Tuning a minibinder against a GYD domain protein

The target was a GYD domain-containing protein from the Terrabacteria group: MPKYLFRVKLASEGLKGLLKEGAAARREVVERMVQSLDGRVESMYWAFGDDDVILTVELPGNTSAAAMGLVASASGGIRTNTVVLLTAEEIDEAVRQKVEYRAPGA

The starting design was an 81-residue minibinder: SESRLERLAREMVEATKNNRPVEAWMIIFEIPASELEEFKREALKVAKEIIDDPEEYEKVKRRLENMFEAKEIAVRAAERR

Here is the predicted structure of the unmutated complex.
């Protein structure tokens, strides 16, 4: 099943919501949201640097990942950035691909 | 002819059945906490009424229950704080 990294930034409203609801409850909400999209949470951590939450999930595909990002953004108080993750085996497969390329104007 | 909650419940179930999860989530986001129990009851009733195939019914029911659980958890957490 495809894997995705979600990098999450909390706006003021999102942070106030976290303080009110608690992190454990928020983890459960996220798990249920991902399960409603036929996925599962692999890891979830709060990180107070450039991003506020770092989340890895398994989802059926790109449209499910897009739906998760849209739902999360529409709930308010957060912004998300989504990164497609590839396994080592997938990278080895990419390395074995034969790619022909001519530079523009060549 | 339908009440607001009945219409929204039908719309949420149709969206879920037809694999439109963003639309389903937008609907449940708008349901106030005070109406959530009644809305859940209506949505589960509609799913049972309109989905004849048992495998499809269980799939849609599971998706709905996950969305309702997420909302219920958030509501309970906010009330305790």
């Amino acid at each position: 099943m495809p894997k995705y990294l979600f990098r999450v930034k909390l706006a003021s409203e999102g942070l106030k919501g976290l303080l009110k609801e608690g992190a454990a409850a928020r983890r459960e909400v996220v798990e249920r949201m991902v399960q409603s999209l036929d996925g599962r949470v692999e890891s979830m951590y709060w990180a107070f640097g450039d991003d506020d939450v770092i989340l890895t999930v398994e989802l059926p595909g790109n449209t499910s990942a897009a739906a998760m990002g849209l739902v999360a953004s529409a709930s308010g108080g957060i912004r998300t950035n989504t990164v497609v993750l590839l396994t080592a085996e997938e990278i080895d497969e990419a390395v074995r691909q034969k790619v022909e390329y001519r530079a523009p104007g060549a | 002819s339908e009440s607001r909650l009945e219409r929204l419940a039908r719309e949420m179930v149709e969206a879920t059945k037809n694999n439109r999860p963003v639309e389903a989530w937008m609907i449940i986001f708008e349901i106030p906490a005070s109406e959530l129990e009644e809305f859940k009851r209506e949505a589960l009733k509609v799913a049972k009424e309109i989905i004849d195939d048992p495998e499809e019914y269980e799939k849609v029911k599971r998706r709905l229950e996950n969305m309702f659980e997420a909302k219920e958890i958030a509501v309970r957490a906010a009330e305790r704080r």

The site was mostly helical. Binder helix 2 lay against a largely hydrophobic patch of target residues M33, L37, A67, L70, V71, A74 and S75. Binder helix 4 ran along a more polar stretch, from the target's E21 past V29 and R32 to D38. Every structure and binding effect here was computed, so each is an informed guess and none is a measurement.

The first step was R63→Q, and this variant, modelled with the target, seemed a far weaker binder than the start. R63, on helix 4, had formed a salt bridge with target D38. Glutamine can hydrogen bond but has no charge, and the variant had no reliable pose, suggesting that the charge pair helped anchor the helix.

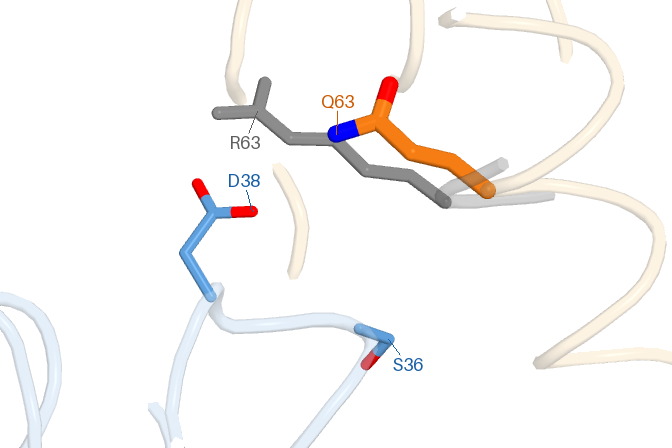
R63→Q near target S36 and D38, with the old side chain gray, the new one orange and target residues blue. These views use one predicted model apiece and draw its polar contacts as dashes; the text counts only contacts that most of the models share.

K59→F likely made a far poorer binder than the working design, still the starting sequence. K59, on helix 4, had only grazed target D38, which hardly explains why the variant could not be placed with confidence. Perhaps the lysine's charge helped from a distance.

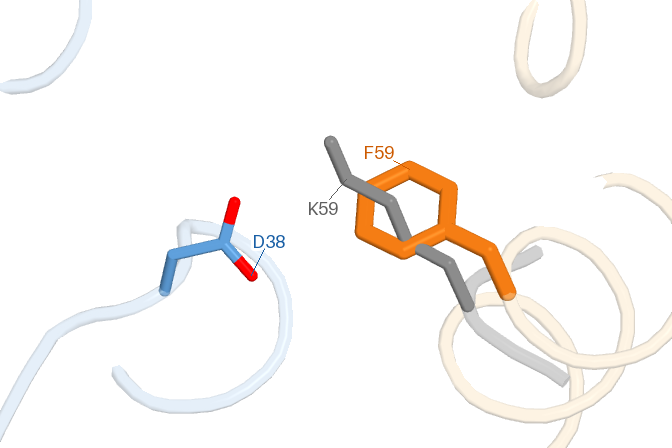
K59→F near target D38.

Had I73→D been adopted, the target was expected to be held far more weakly. I73, on helix 4, had rested against target A25, E28 and V29, and no convincing complex emerged with aspartate. The swap probably cost hydrophobic packing while bringing a negative charge near the target's E28.

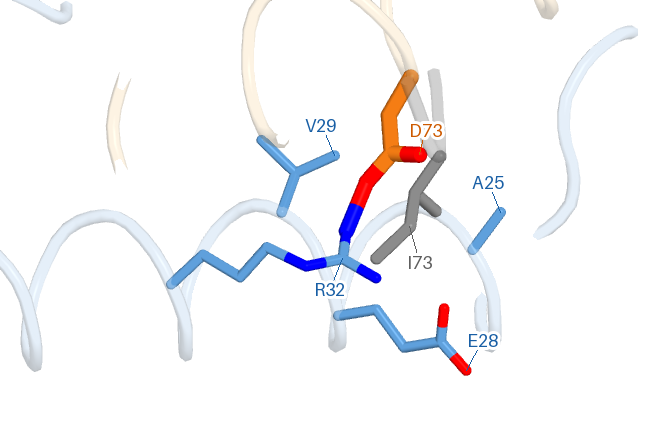
I73→D among target A25, E28, V29 and R32.

The binder bearing E69→D was predicted to engage the target more tightly, and it became the working design. E69, on helix 4, had leaned against target R32. Aspartate, one carbon shorter, kept that contact and added a salt bridge. Elsewhere, binder A78 met target K20 and binder N66 lost its hydrogen bond to R32, so the gain may not have come from the bridge alone.

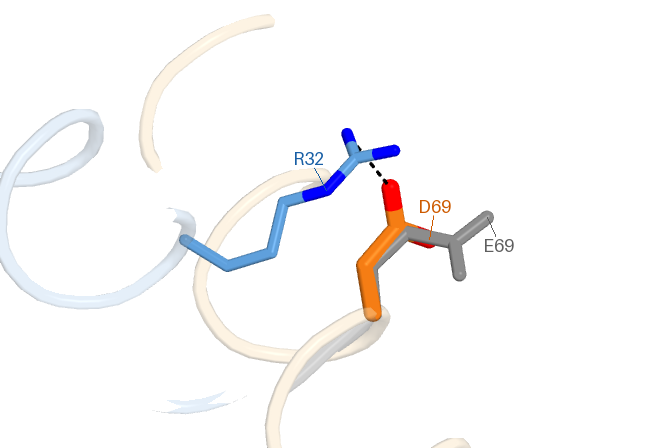
E69→D beside target R32.

In terms of binding, A70→L presumably left the binder far inferior to the working design. A70, on helix 4, had sat against target V29. With leucine there was no dependable pose, probably because a space suited to a methyl group could not take the larger side chain.

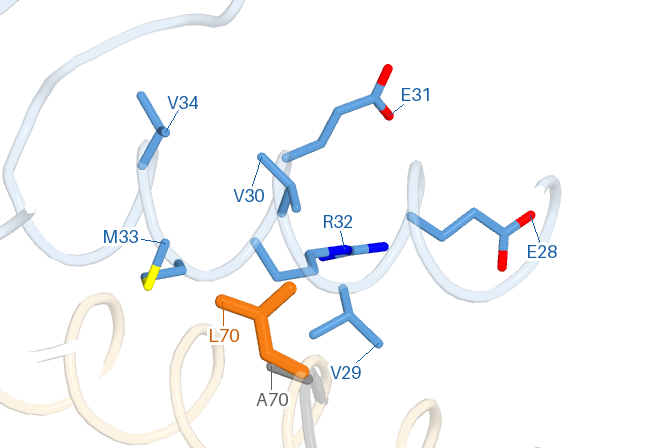
A70→L laid onto the earlier design's pose, with target E28 through V34.

If tested, I73→L should come out far behind the working design. Leucine is as large and hydrophobic as isoleucine, yet the binder's placement became uncertain. The surface formed by target A25, E28 and V29 apparently suited isoleucine's shape, which branches closer to the backbone.

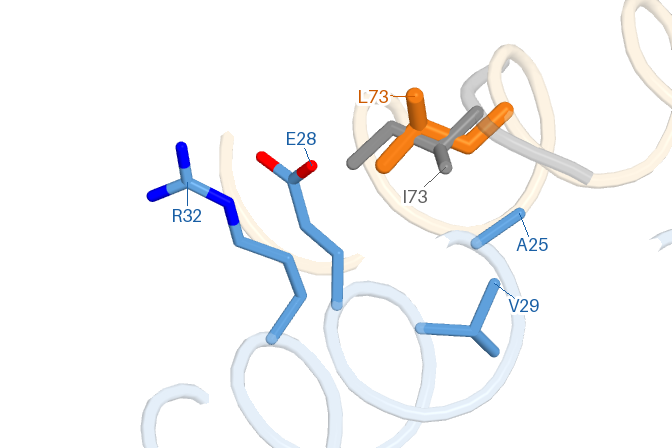
I73→L among target A25, E28, V29 and R32.

Modelled in the complex, the V22→M variant seemed a much weaker binder. In the working design, V22 on helix 2 touched target A67 and L70. Methionine gave no clear binding arrangement, perhaps because its long, flexible chain fitted poorly where compact valine had sat.

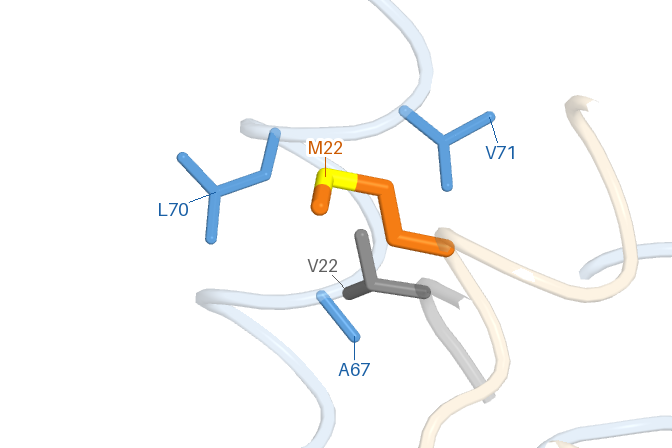
V22→M near target A67, L70 and V71.

A74→F in the binder was likely much poorer than the working design. This helix 4 alanine had only brushed target E21 and V29, and phenylalanine left the pose unresolved. A light contact need not mean there is room for an aromatic ring.

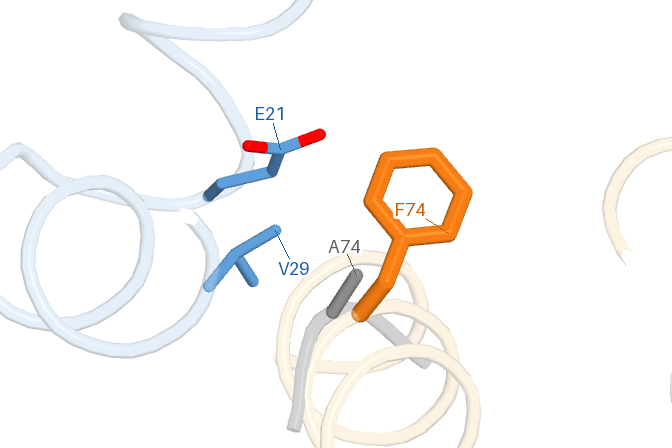
A74→F near target E21 and V29.

With A77→L adopted, the predicted hold on the target would have been far weaker. A77, further along helix 4, had lain against target E21, and the leucine variant found no trustworthy fit. As at binder positions 70 and 74, a small side chain may have let the helix approach closely.

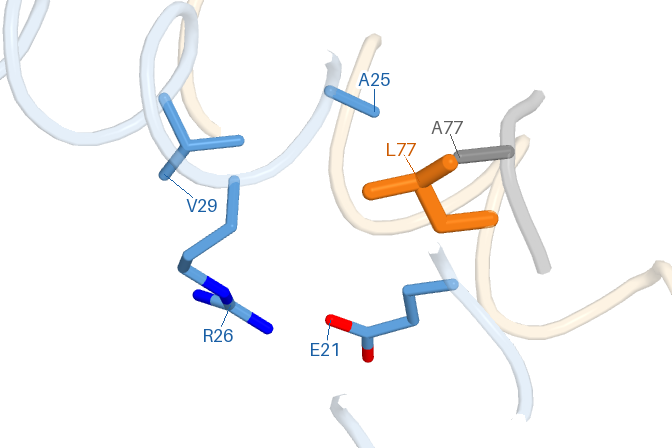
A77→L with target E21, A25, R26 and V29.

The binder carrying D69→S was computed to engage the target far less tightly than the working design. D69 had both packed against target R32 and paired with its charge. Small, neutral serine cannot form a salt bridge, which may be why no reliable complex appeared.

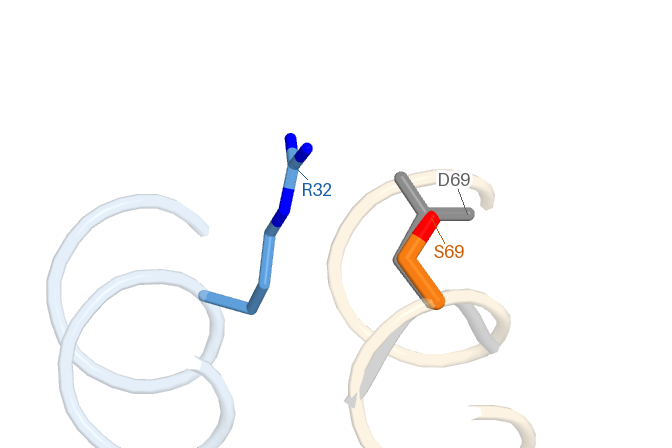
D69→S beside target R32.

For binding, D69→F was presumably far inferior to the working design. An aromatic ring can stack against arginine, but no credible pose emerged to show this with target R32. Bulk was apparently no substitute for the acid.

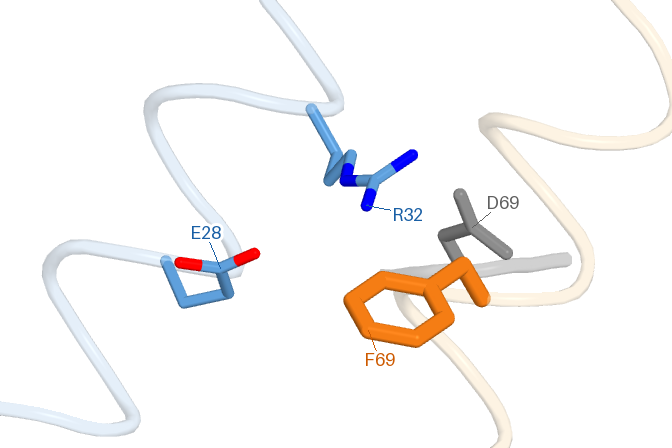
D69→F near target E28 and R32.

In a test, F29→W should fall far behind the working design. F29, on helix 2, had nestled against target V71 and S75. Tryptophan kept the aromatic character but left the placement in doubt, suggesting that its double ring was too large here.

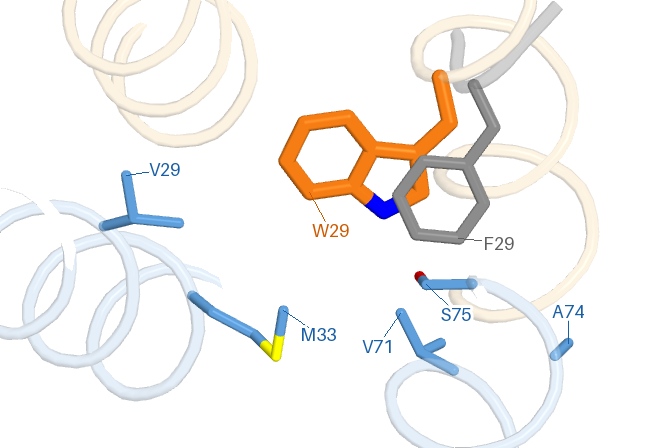
F29→W with target V29, M33, V71, A74 and S75.

The N66→L variant, modelled with the target, seemed a stronger binder and was carried forward alongside D69. N66, on helix 4, had touched target Q35 and S36 but no longer hydrogen bonded to R32. Leucine packed against all three, probably using the carbon portions of these polar side chains. Binder V22 also regained contact with target V71, and binder I73 reached R32.

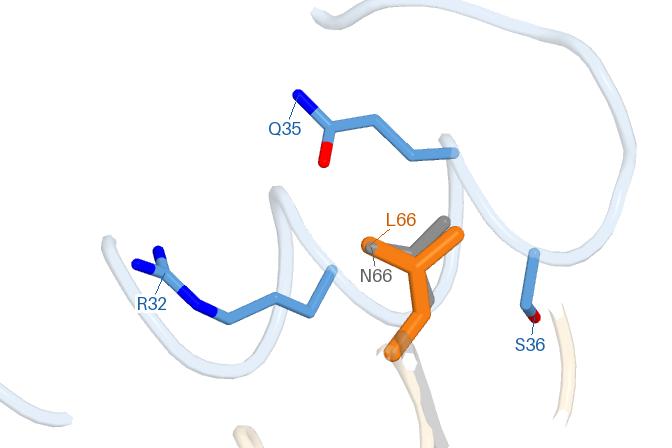
N66→L with target R32, Q35 and S36.

D69→G likely gave a far poorer binder than the new working design. By now D69 lay against target R32 without a salt bridge, and glycine scarcely reached it. New contacts from binder M26 to target V71 and from binder A70 to R32 did not compensate. Losing the negative charge may have mattered, and glycine also tends to destabilize helices.

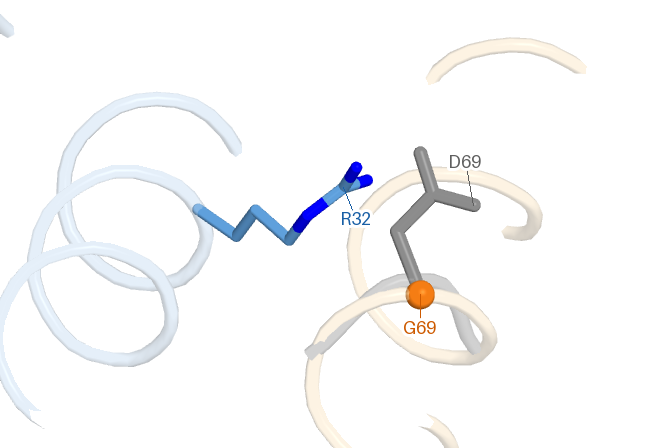
D69→G beside target R32.

With P21→M adopted, the target was expected to be held more tightly, and the swap joined the working design. Both side chains, on helix 2, rested on target L37, so the contacts did not explain the gain. Methionine may have fitted that leucine better, or removing proline may have relaxed the backbone.

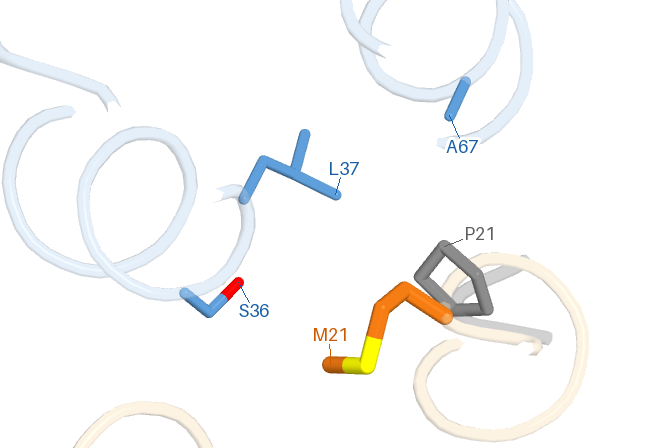
P21→M near target S36, L37 and A67.

The binder bearing L66→I was predicted to engage the target less tightly, so leucine stayed. Isoleucine touched the same target residues, R32, Q35 and S36, and binder W25 gained packing against S36. The contacts left the drop unexplained, though isoleucine is generally less comfortable in a helix.

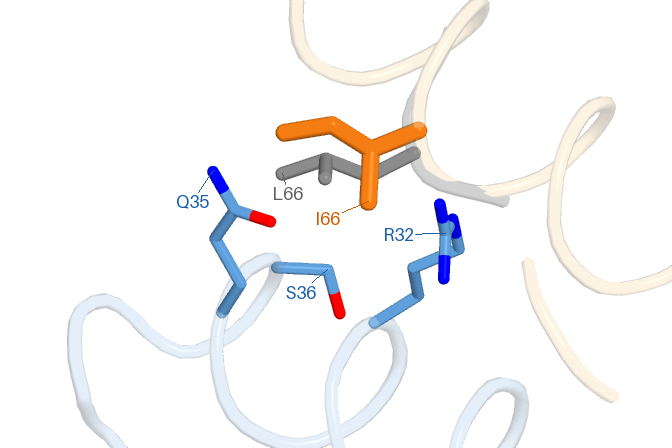
L66→I with target R32, Q35 and S36.

In terms of binding, D69→E presumably put the binder on par with the working design, and aspartate was kept. D69 by then only skimmed target R32, whereas glutamate formed a salt bridge with it. That the bridge brought no clear gain suggests that an acid near R32 mattered more than one exact pairing.

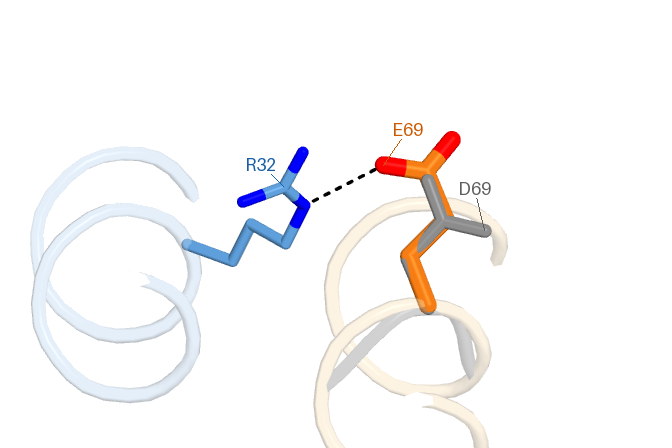
D69→E beside target R32.

The best design carried P21→M/N66→L/E69→D and was predicted to bind far better than the start, with a confidently modelled interface: SESRLERLAREMVEATKNNRMVEAWMIIFEIPASELEEFKREALKVAKEIIDDPEEYEKVKRRLELMFDAKEIAVRAAERR

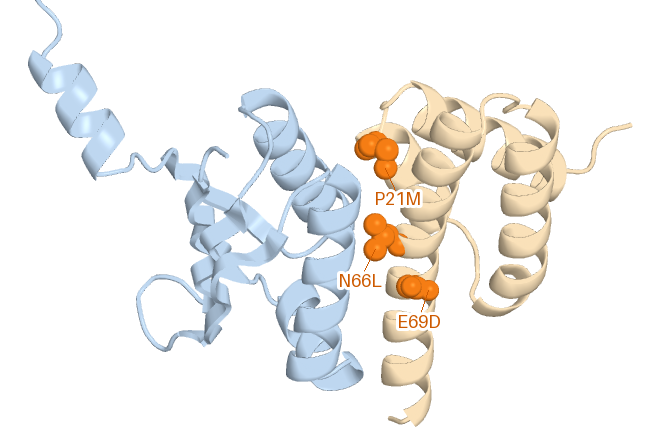
The final complex, with the target pale blue, the binder pale orange and the side chains that differ from the start as orange spheres.

On binder helix 2, the predictions favored a closely fitted hydrophobic face: methionine at 21 against target L37, compact valine at 22 against target A67, L70 and V71, and phenylalanine at 29 against target V71 and S75. Binder W25 lay on target M33 and V71 and hydrogen bonded to S36, binder M26 met target A74, and binder A78 and R81 met target K20, but these positions were never varied.

On binder helix 4, the predictions favored positive residues at 59 and 63 near target D38, leucine at 66 across target R32, Q35 and S36, and either acid at 69 near R32. They also favored isoleucine at 73, surrounded by small alanines at 70, 74 and 77. They argued against removing those charges, enlarging the alanines, V22 or F29, and treating leucine and isoleucine as interchangeable.